Client: What chemical problem does this site on the helix-turn-helix protein pose?

Consultant: It mixes aliphatic and aromatic side chains with hydroxyls and charges of both signs, spread over helices and loops. A binder has to cover the greasy surface while giving partners to the polar groups it shields from water. The structures and binding changes here are all computed, with no laboratory measurement.

Client: The target sequence is: MSSIGERLREAREKKNLRQTQVKEKTGINNKTLSGYENGVSQPDMDTLKILAQLYEVSIDWLYGNTETTNKISTNTKNFLKAIELSDEQAHKFIKDNFVHHGKELSDETIREIISYARYKANQE

The starting minibinder, our current lead, is: SPFAERIRQKLGEALEKFRNGEITAEEALRTIDEAFDELSSSEESEEVFLEAARIIIDAIFTLPRLQQ

Predicted complex (target, then binder):
Amino acid sequence: MSSIGERLREAREKKNLRQTQVKEKTGINNKTLSGYENGVSQPDMDTLKILAQLYEVSIDWLYGNTETTNKISTNTKNFLKAIELSDEQAHKFIKDNFVHHGKELSDETIREIISYARYKANQE
Amino acid sequence: SPFAERIRQKLGEALEKFRNGEITAEEALRTIDEAFDELSSSEESEEVFLEAARIIIDAIFTLPRLQQ
């Protein structure tokens, strides 16, 4: 069963809209919309109503009847975006969001993760 | 470590299935995201965490090559 984020992305793509076009039509920041679609954050009801109207779907359809896979693409895609940021921004993003587990990672470990990922990205 | 090796096996199987046409790129990405979730919830040492993170990163960048 699809998550709210997956259904939001599906509905947007079915209407042939890019996230920046949604921002143009609704005022919703495209980074915020990306967070909703990737399951990083959840939209409030007012935001869902705006998106549902734009995409011509019901709120009930957006909610579906399952929560099982709502995180599927979020960590990987957000990680890839974070390594393109400045070192400070990538470090904070990873510390706060991607590789978080019940304790803080050392700054050295986060730095090694970022360095390795950027190295692999440049090797193609 | 046993944790990192389990992650390696899980991701290796997903990439092989994608390479063989048994799953889609999105399904392989889903498995990679699951590995991130397992790592994020684990109570492993930072050394094991880094080992597993490298394995996940390798998979992320292997997947585009298999689409060529």
């Amino acid at each position: 069963m699809s998550s709210i984020g997956e259904r939001l992305r599906e509905a947007r793509e079915k209407k042939n809209l890019r996230q920046t076009q949604v921002k143009e039509k609704t005022g919703i920041n495209n980074k915020t919309l990306s967070g909703y679609e990737n399951g990083v954050s959840q939209p409030d009801m007012d935001t869902l109503k705006i998106l549902a109207q734009l995409y011509e779907v019901s709120i009930d359809w957006l909610y579906g009847n399952t929560e099982t896979t709502n995180k599927i693409s979020t960590n990987t895609k957000n990680f890839l975006k974070a390594i393109e940021l400045s070192d400070e921004q990538a470090h904070k993003f990873i510390k706060d969001n991607f590789v978080h587990h019940g304790k803080e990672l050392s700054d050295e470990t986060i730095r090694e993760i970022i360095s390795y990922a950027r190295y692999k990205a440049n090797q193609e | 470590s046993p944790f990192a090796e389990r992650i390696r096996q899980k991701l290796g199987e997903a990439l092989e299935k994608f390479r063989n046409g048994e799953i889609t790129a999105e399904e392989a990405l889903r498995t990679i995201d699951e590995a991130f979730d397992e790592l994020s919830s684990s109570e492993e040492s930072e050394e094991v965490f880094l080992e597993a993170a490298r394995i996940i990163i390798d998979a992320i960048f292997t997947l585009p090559r298999l689409q060529q």

What happens if we mutate the binder's leucine 29 to serine, phenylalanine 49 to isoleucine and glutamine 67 to alanine?

Consultant: Predicted binding is essentially unchanged, so the lead stays. Position 49, in the binder's third helix, keeps the target's Leu105 and trades Ile113 for His100. Ser29 meets the target's Ser73, while position 67 makes no steady contact either way.

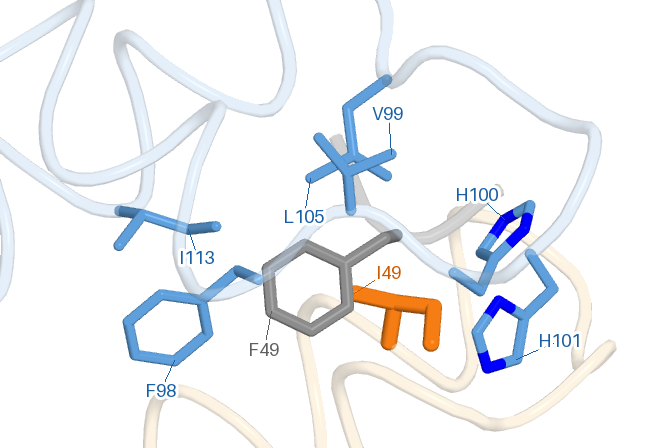
Phenylalanine 49 to isoleucine near the target's His100, Leu105 and Ile113, with the old side chain gray, the new one orange and target residues blue. The close-ups each come from a single predicted structure, whose polar contacts are dashed; some don't hold up in repeat predictions, and the text doesn't count them.

Client: And phenylalanine 36 to leucine?

Consultant: It makes little difference to predicted binding. The ring, in the binder's second helix, rests on the target's Asn75, Thr76 and Phe79, whereas leucine lies against Phe98. One nonpolar contact may substitute for another.

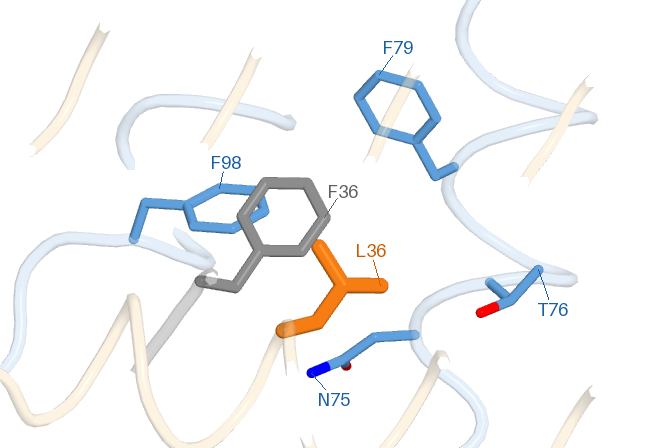
Phenylalanine 36 to leucine, with the target's Asn75, Thr76, Phe79 and Phe98.

Client: What about isoleucine 32 to alanine, leucine 39 to phenylalanine and glutamate 46 to arginine?

Consultant: Predicted binding is greatly reduced. The binder's Glu46 hydrogen-bonds to the target's Thr109 and Ser106, including the serine's backbone. Arginine keeps Thr109 and pairs with Glu112, but loses Ser106. The binder shifts, and its Arg54 loses its own salt bridge to Glu112. Positions 32 and 39 have little contact, which makes Arg46 the suspect, though it is not isolated here.

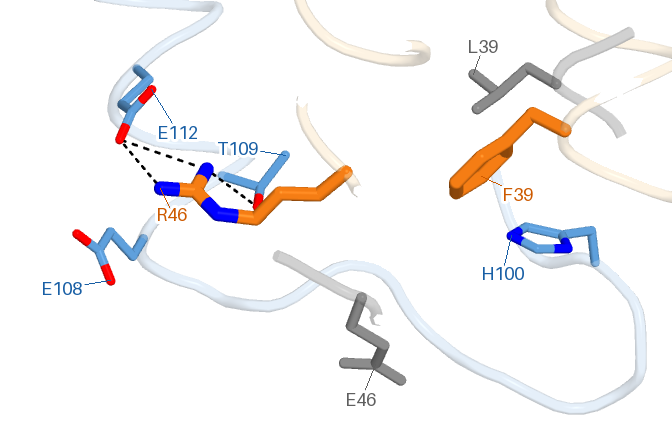
Glutamate 46 to arginine and leucine 39 to phenylalanine, with the old binder overlaid on the new pose, near the target's His100, Thr109 and Glu112.

Client: How does serine 41 to asparagine fare?

Consultant: Predicted binding stays about level. Both small polar side chains only graze the target's His101.

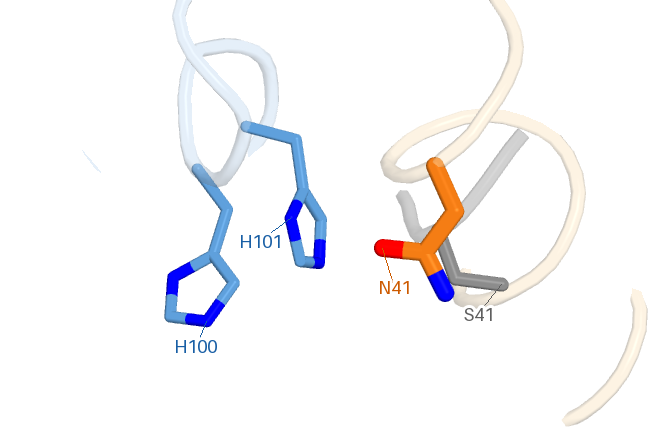
Serine 41 to asparagine, beside the target's His100 and His101.

Client: Suppose we combine alanine 4 to proline, phenylalanine 49 to isoleucine and proline 64 to lysine.

Consultant: Predicted binding is greatly improved, and this becomes the current lead. Ile49 again sits against the target's His100 and Leu105, Lys64 brushes Leu80, and position 4 stays out of contact. These contacts do not explain the gain. Removing a proline might steady the third helix, but no single mutation can take the credit.

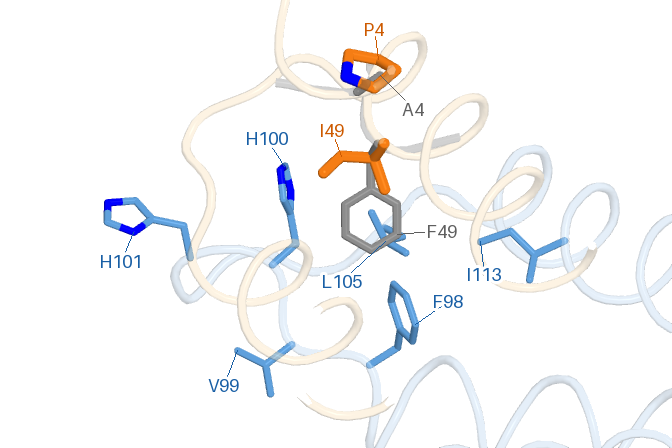
Phenylalanine 49 to isoleucine and alanine 4 to proline, with the target's His100, Leu105 and Ile113.

Client: On that lead, what about leucine 29 to glutamate, aspartate 37 to glutamate and arginine 54 to isoleucine?

Consultant: This design has reduced predicted binding. Ile54 still touches the target's Tyr116 but cannot form arginine's salt bridge with Glu112. Glu29 only skims the target's Thr76, where leucine fits closely, and position 37 has no steady contact in either design. Either loss could contribute.

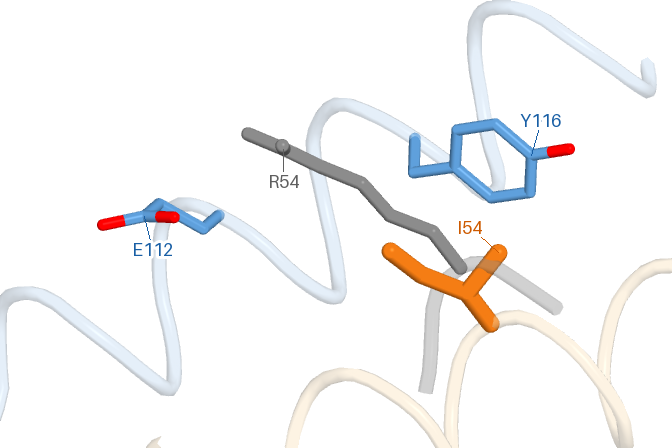
Arginine 54 to isoleucine, with the target's Glu112 and Tyr116.

Client: And alanine 53 to methionine, isoleucine 57 to glutamine and phenylalanine 61 to tyrosine?

Consultant: Predicted binding is reduced. Met53 extends to the target's Phe79 and Phe98, and Gln57 and Tyr61 hydrogen-bond to the target backbone at Ile113 and Ala117, respectively. However, position 57 loses the target's Lys120. The new bonds may not repay the cost of taking polar groups out of water.

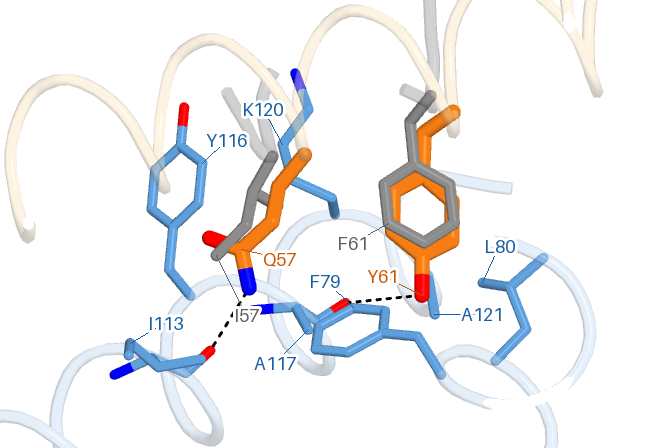
Phenylalanine 61 to tyrosine and isoleucine 57 to glutamine, with the target's Phe79, Ile113, Ala117 and Lys120.

Client: What does aspartate 33 to serine do?

Consultant: It reduces predicted binding. Asp33, in the second helix, lies against the target's Asn75 and bonds to both the backbone and side chain of Thr76. Serine bonds to Ser73 and Thr76 but gives up Asn75 and the Thr76 backbone. A carboxylate probably suits this cluster of donors better than a short hydroxyl does.

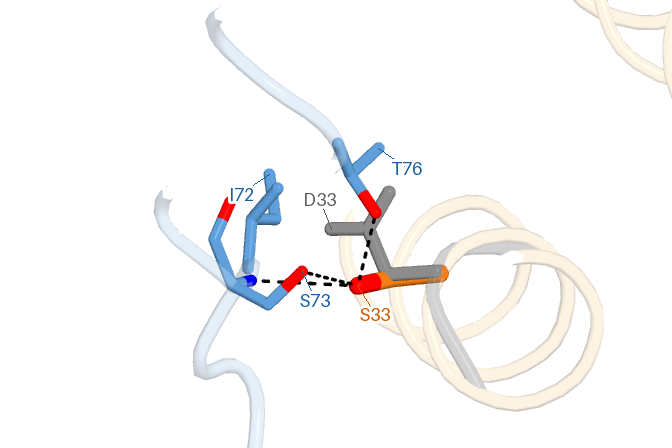
Aspartate 33 to serine, with the old binder overlaid on the new pose, near the target's Ile72, Ser73 and Thr76.

Client: What about glutamate 46 to lysine?

Consultant: Predicted binding is sharply reduced. Lysine forms salt bridges with the target's Glu108 and Glu112, but loses the contact with Leu105 and the hydrogen bonds to Ser106 and Thr109. Glutamate can accept bonds from backbone and hydroxyl groups, whereas charged lysine only donates. As with arginine, pairing with nearby acids seems a poor substitute.

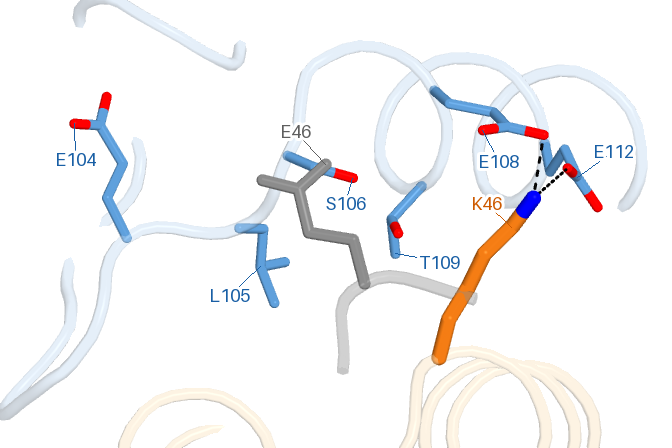
Glutamate 46 to lysine, with the target's Ser106, Glu108, Thr109 and Glu112.

Client: And isoleucine 57 to valine?

Consultant: Predicted binding is about the same. Valine is a carbon smaller but still branched and nonpolar, and it keeps the target's Phe79, Tyr116, Ala117 and Lys120. The lead retains isoleucine.

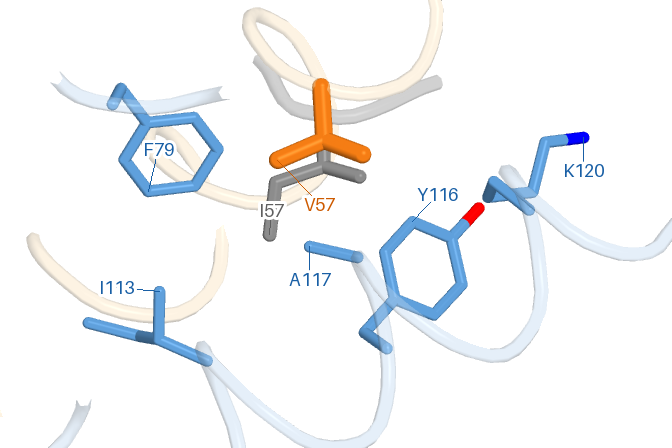
Isoleucine 57 to valine, with the target's Phe79, Tyr116, Ala117 and Lys120.

Client: How about serine 40 to phenylalanine?

Consultant: Predicted binding is improved, making this the current lead. Serine, late in the second helix, hardly reaches the target's Val99, His100 and His101. The ring settles against Asn97, Phe98 and His101, plausibly covering aromatic surface that serine leaves open. The binder's Glu44 also gains a backbone hydrogen bond to the target's Lys103.

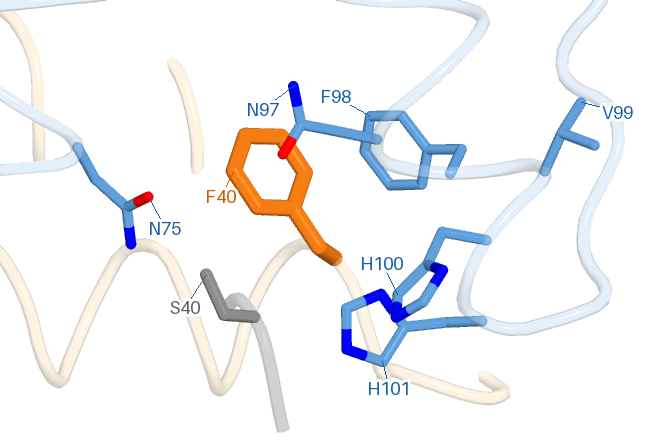
Serine 40 to phenylalanine, with the target's Asn97, Phe98 and His101.

Client: From there, what about aspartate 37 to threonine, leucine 39 to arginine and glutamine 67 to proline?

Consultant: Together they reduce predicted binding. Asp37 bonds to the target's Asn75 in this lead, and threonine touches Ile72 instead. Position 39 leaves the target's Phe98 for a hydrogen bond with His101, while position 67 remains out of contact. The binder moves and its Phe40 loses Asn97 and Phe98, which may explain the decline.

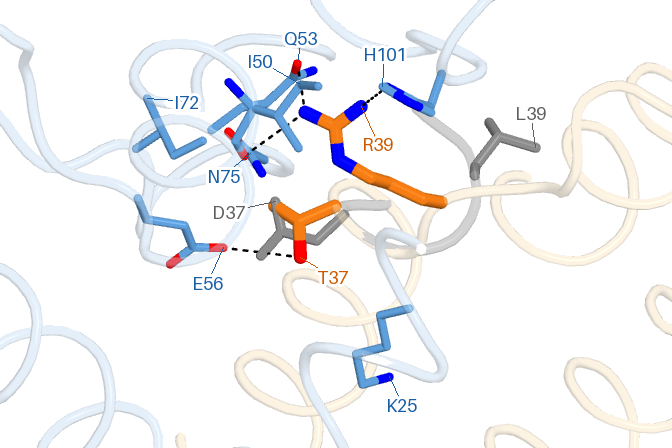
Leucine 39 to arginine and aspartate 37 to threonine, with the old binder overlaid on the new pose, near the target's Ile72, Asn75 and His101.

Client: And glutamate 46 to aspartate, isoleucine 49 to aspartate and alanine 53 to lysine?

Consultant: Predicted binding is greatly reduced. Asp46 keeps the charge but holds no steady contact, perhaps being too short. Asp49 pairs with the target's Lys103 at the expense of Phe98 and Leu105, and Lys53 brings a charge beside the target's Ile113. The binder shifts, and any of the three could be responsible.

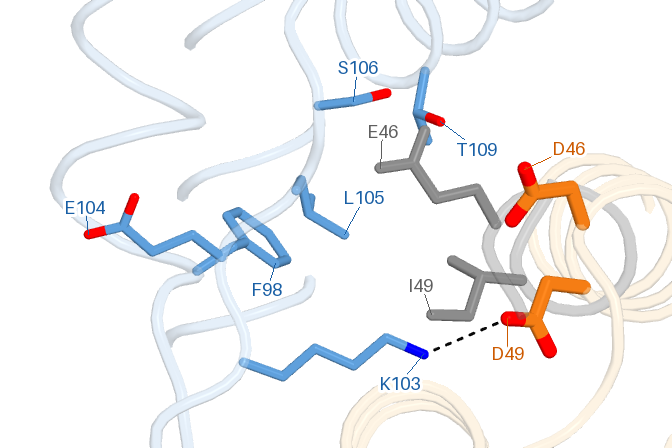
Glutamate 46 to aspartate and isoleucine 49 to aspartate, with the target's Phe98, Lys103, Leu105 and Ser106.

Client: What happens with phenylalanine 61 to leucine?

Consultant: Predicted binding is reduced. The ring, in the third helix, spans the target's Leu80, Lys120 and Ala121, and leucine misses Leu80. The binder's Ile57 and Asp58 also lose hold of Lys120, the latter breaking a salt bridge. The larger side chain seems to help seat its neighbors.

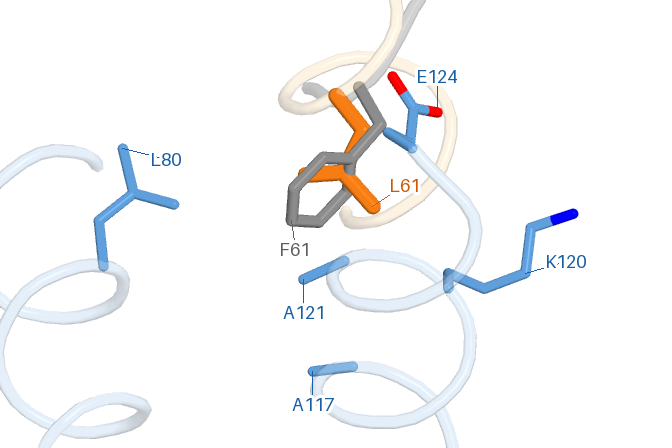
Phenylalanine 61 to leucine, with the target's Leu80, Lys120 and Ala121.

Client: And phenylalanine 61 to tyrosine by itself?

Consultant: That leaves predicted binding essentially unchanged. Tyrosine covers the same three target residues, suggesting that the ring matters and the hydroxyl is tolerated. The lead keeps phenylalanine.

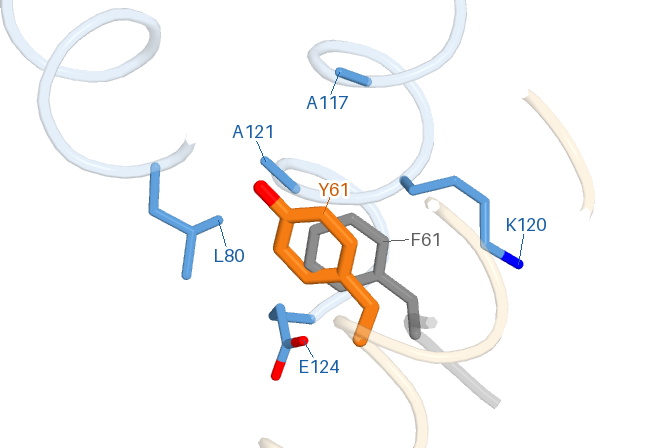
Phenylalanine 61 to tyrosine, with the target's Leu80, Lys120 and Ala121.

Client: What about glutamate 26 to phenylalanine?

Consultant: There is little change in predicted binding. This position, early in the second helix, leaves the target's Lys71 for its Glu56, Val57, Ser58 and Thr69. Touching more residues brings no evident benefit here.

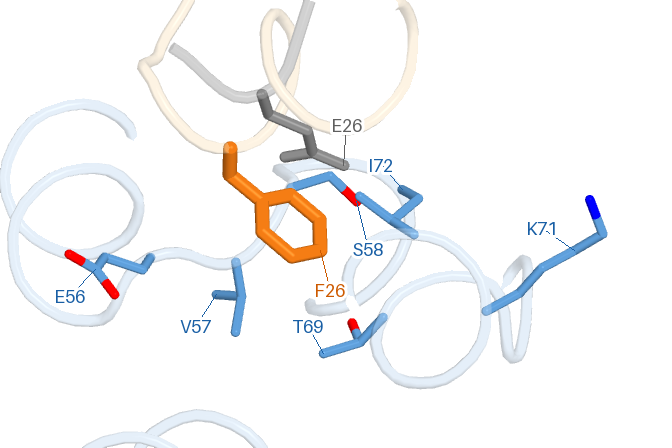
Glutamate 26 to phenylalanine, with the target's Glu56, Val57, Ser58, Thr69 and Lys71.

Client: And phenylalanine 36 to tyrosine, serine 42 to tyrosine and alanine 53 to arginine?

Consultant: Predicted binding is greatly reduced. Tyr36 leaves the target's Asn75, Thr76 and Phe79 for Phe98, and Tyr42, in a loop, makes a backbone bond to the target's His101. The binder shifts, losing its Asp37 bond to Asn75. Leucine at 36 makes a similar swap without penalty, so the bulky, charged Arg53 against the target's Phe98 and Ile113 is a plausible but unproven cause.

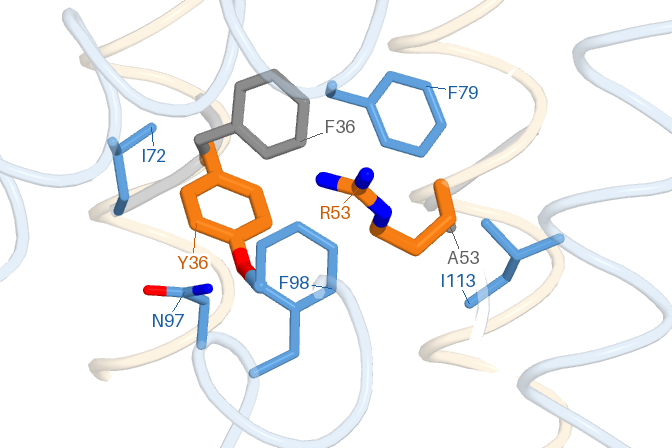
Phenylalanine 36 to tyrosine and alanine 53 to arginine, with the old binder overlaid on the new pose, near the target's Phe79, Phe98 and Ile113.

Client: What does isoleucine 57 to glutamine do alone?

Consultant: It reduces predicted binding. Glutamine again bonds to the target's Ile113 backbone and loses Lys120. Since valine is tolerated, the likely trouble is a polar amide among the target's Phe79, Tyr116 and Ala117. That may also account for the earlier decline when it accompanies Met53 and Tyr61.

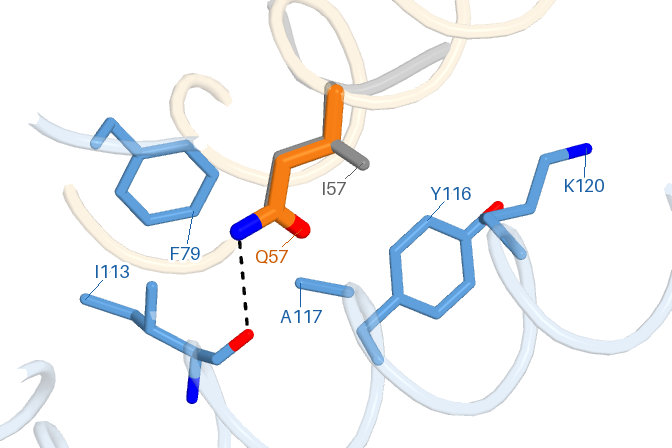
Isoleucine 57 to glutamine, with the target's Phe79, Ile113, Tyr116 and Ala117.

Client: Which design comes out best overall?

Consultant: The one carrying alanine 4 to proline, serine 40 to phenylalanine, phenylalanine 49 to isoleucine and proline 64 to lysine. Its predicted binding is greatly improved over the start, and its modelled interface is confident.

Its sequence is: SPFPERIRQKLGEALEKFRNGEITAEEALRTIDEAFDELFSSEESEEVILEAARIIIDAIFTLKRLQQ

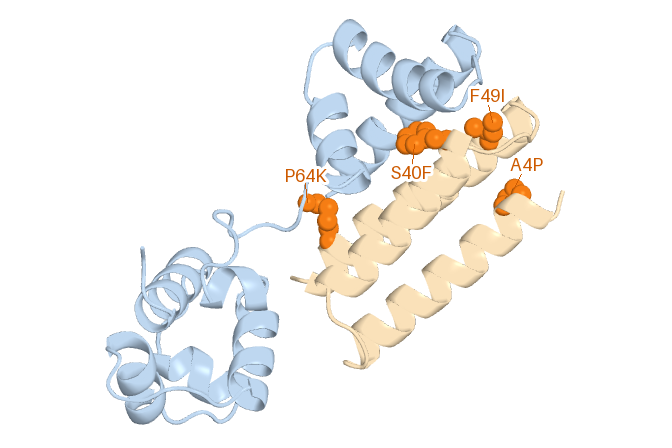
The final complex, with the target pale blue, the binder pale orange and the mutated side chains as orange spheres.

Client: So what does this target want from a binder?

Consultant: The predictions favor nonpolar contacts along the binder's second and third helices, with precisely placed acids. Glu46 engages the target's Ser106 and Thr109, and Asp33 its Asn75 and Thr76. On the binder, they favor phenylalanine at 40, isoleucine or valine at 57, and phenylalanine or tyrosine at 61. Positions 36 and 49 accept aromatic or aliphatic side chains. Less certainly, they favor keeping Ala53 small and preserving the salt bridges from Arg54 and Asp58 to the target's Glu112 and Lys120.

They argue against a positive charge at 46, serine at 33, glutamine at 57 and leucine at 61. Charges at 49 and 53 also look risky, though they appear only in combinations.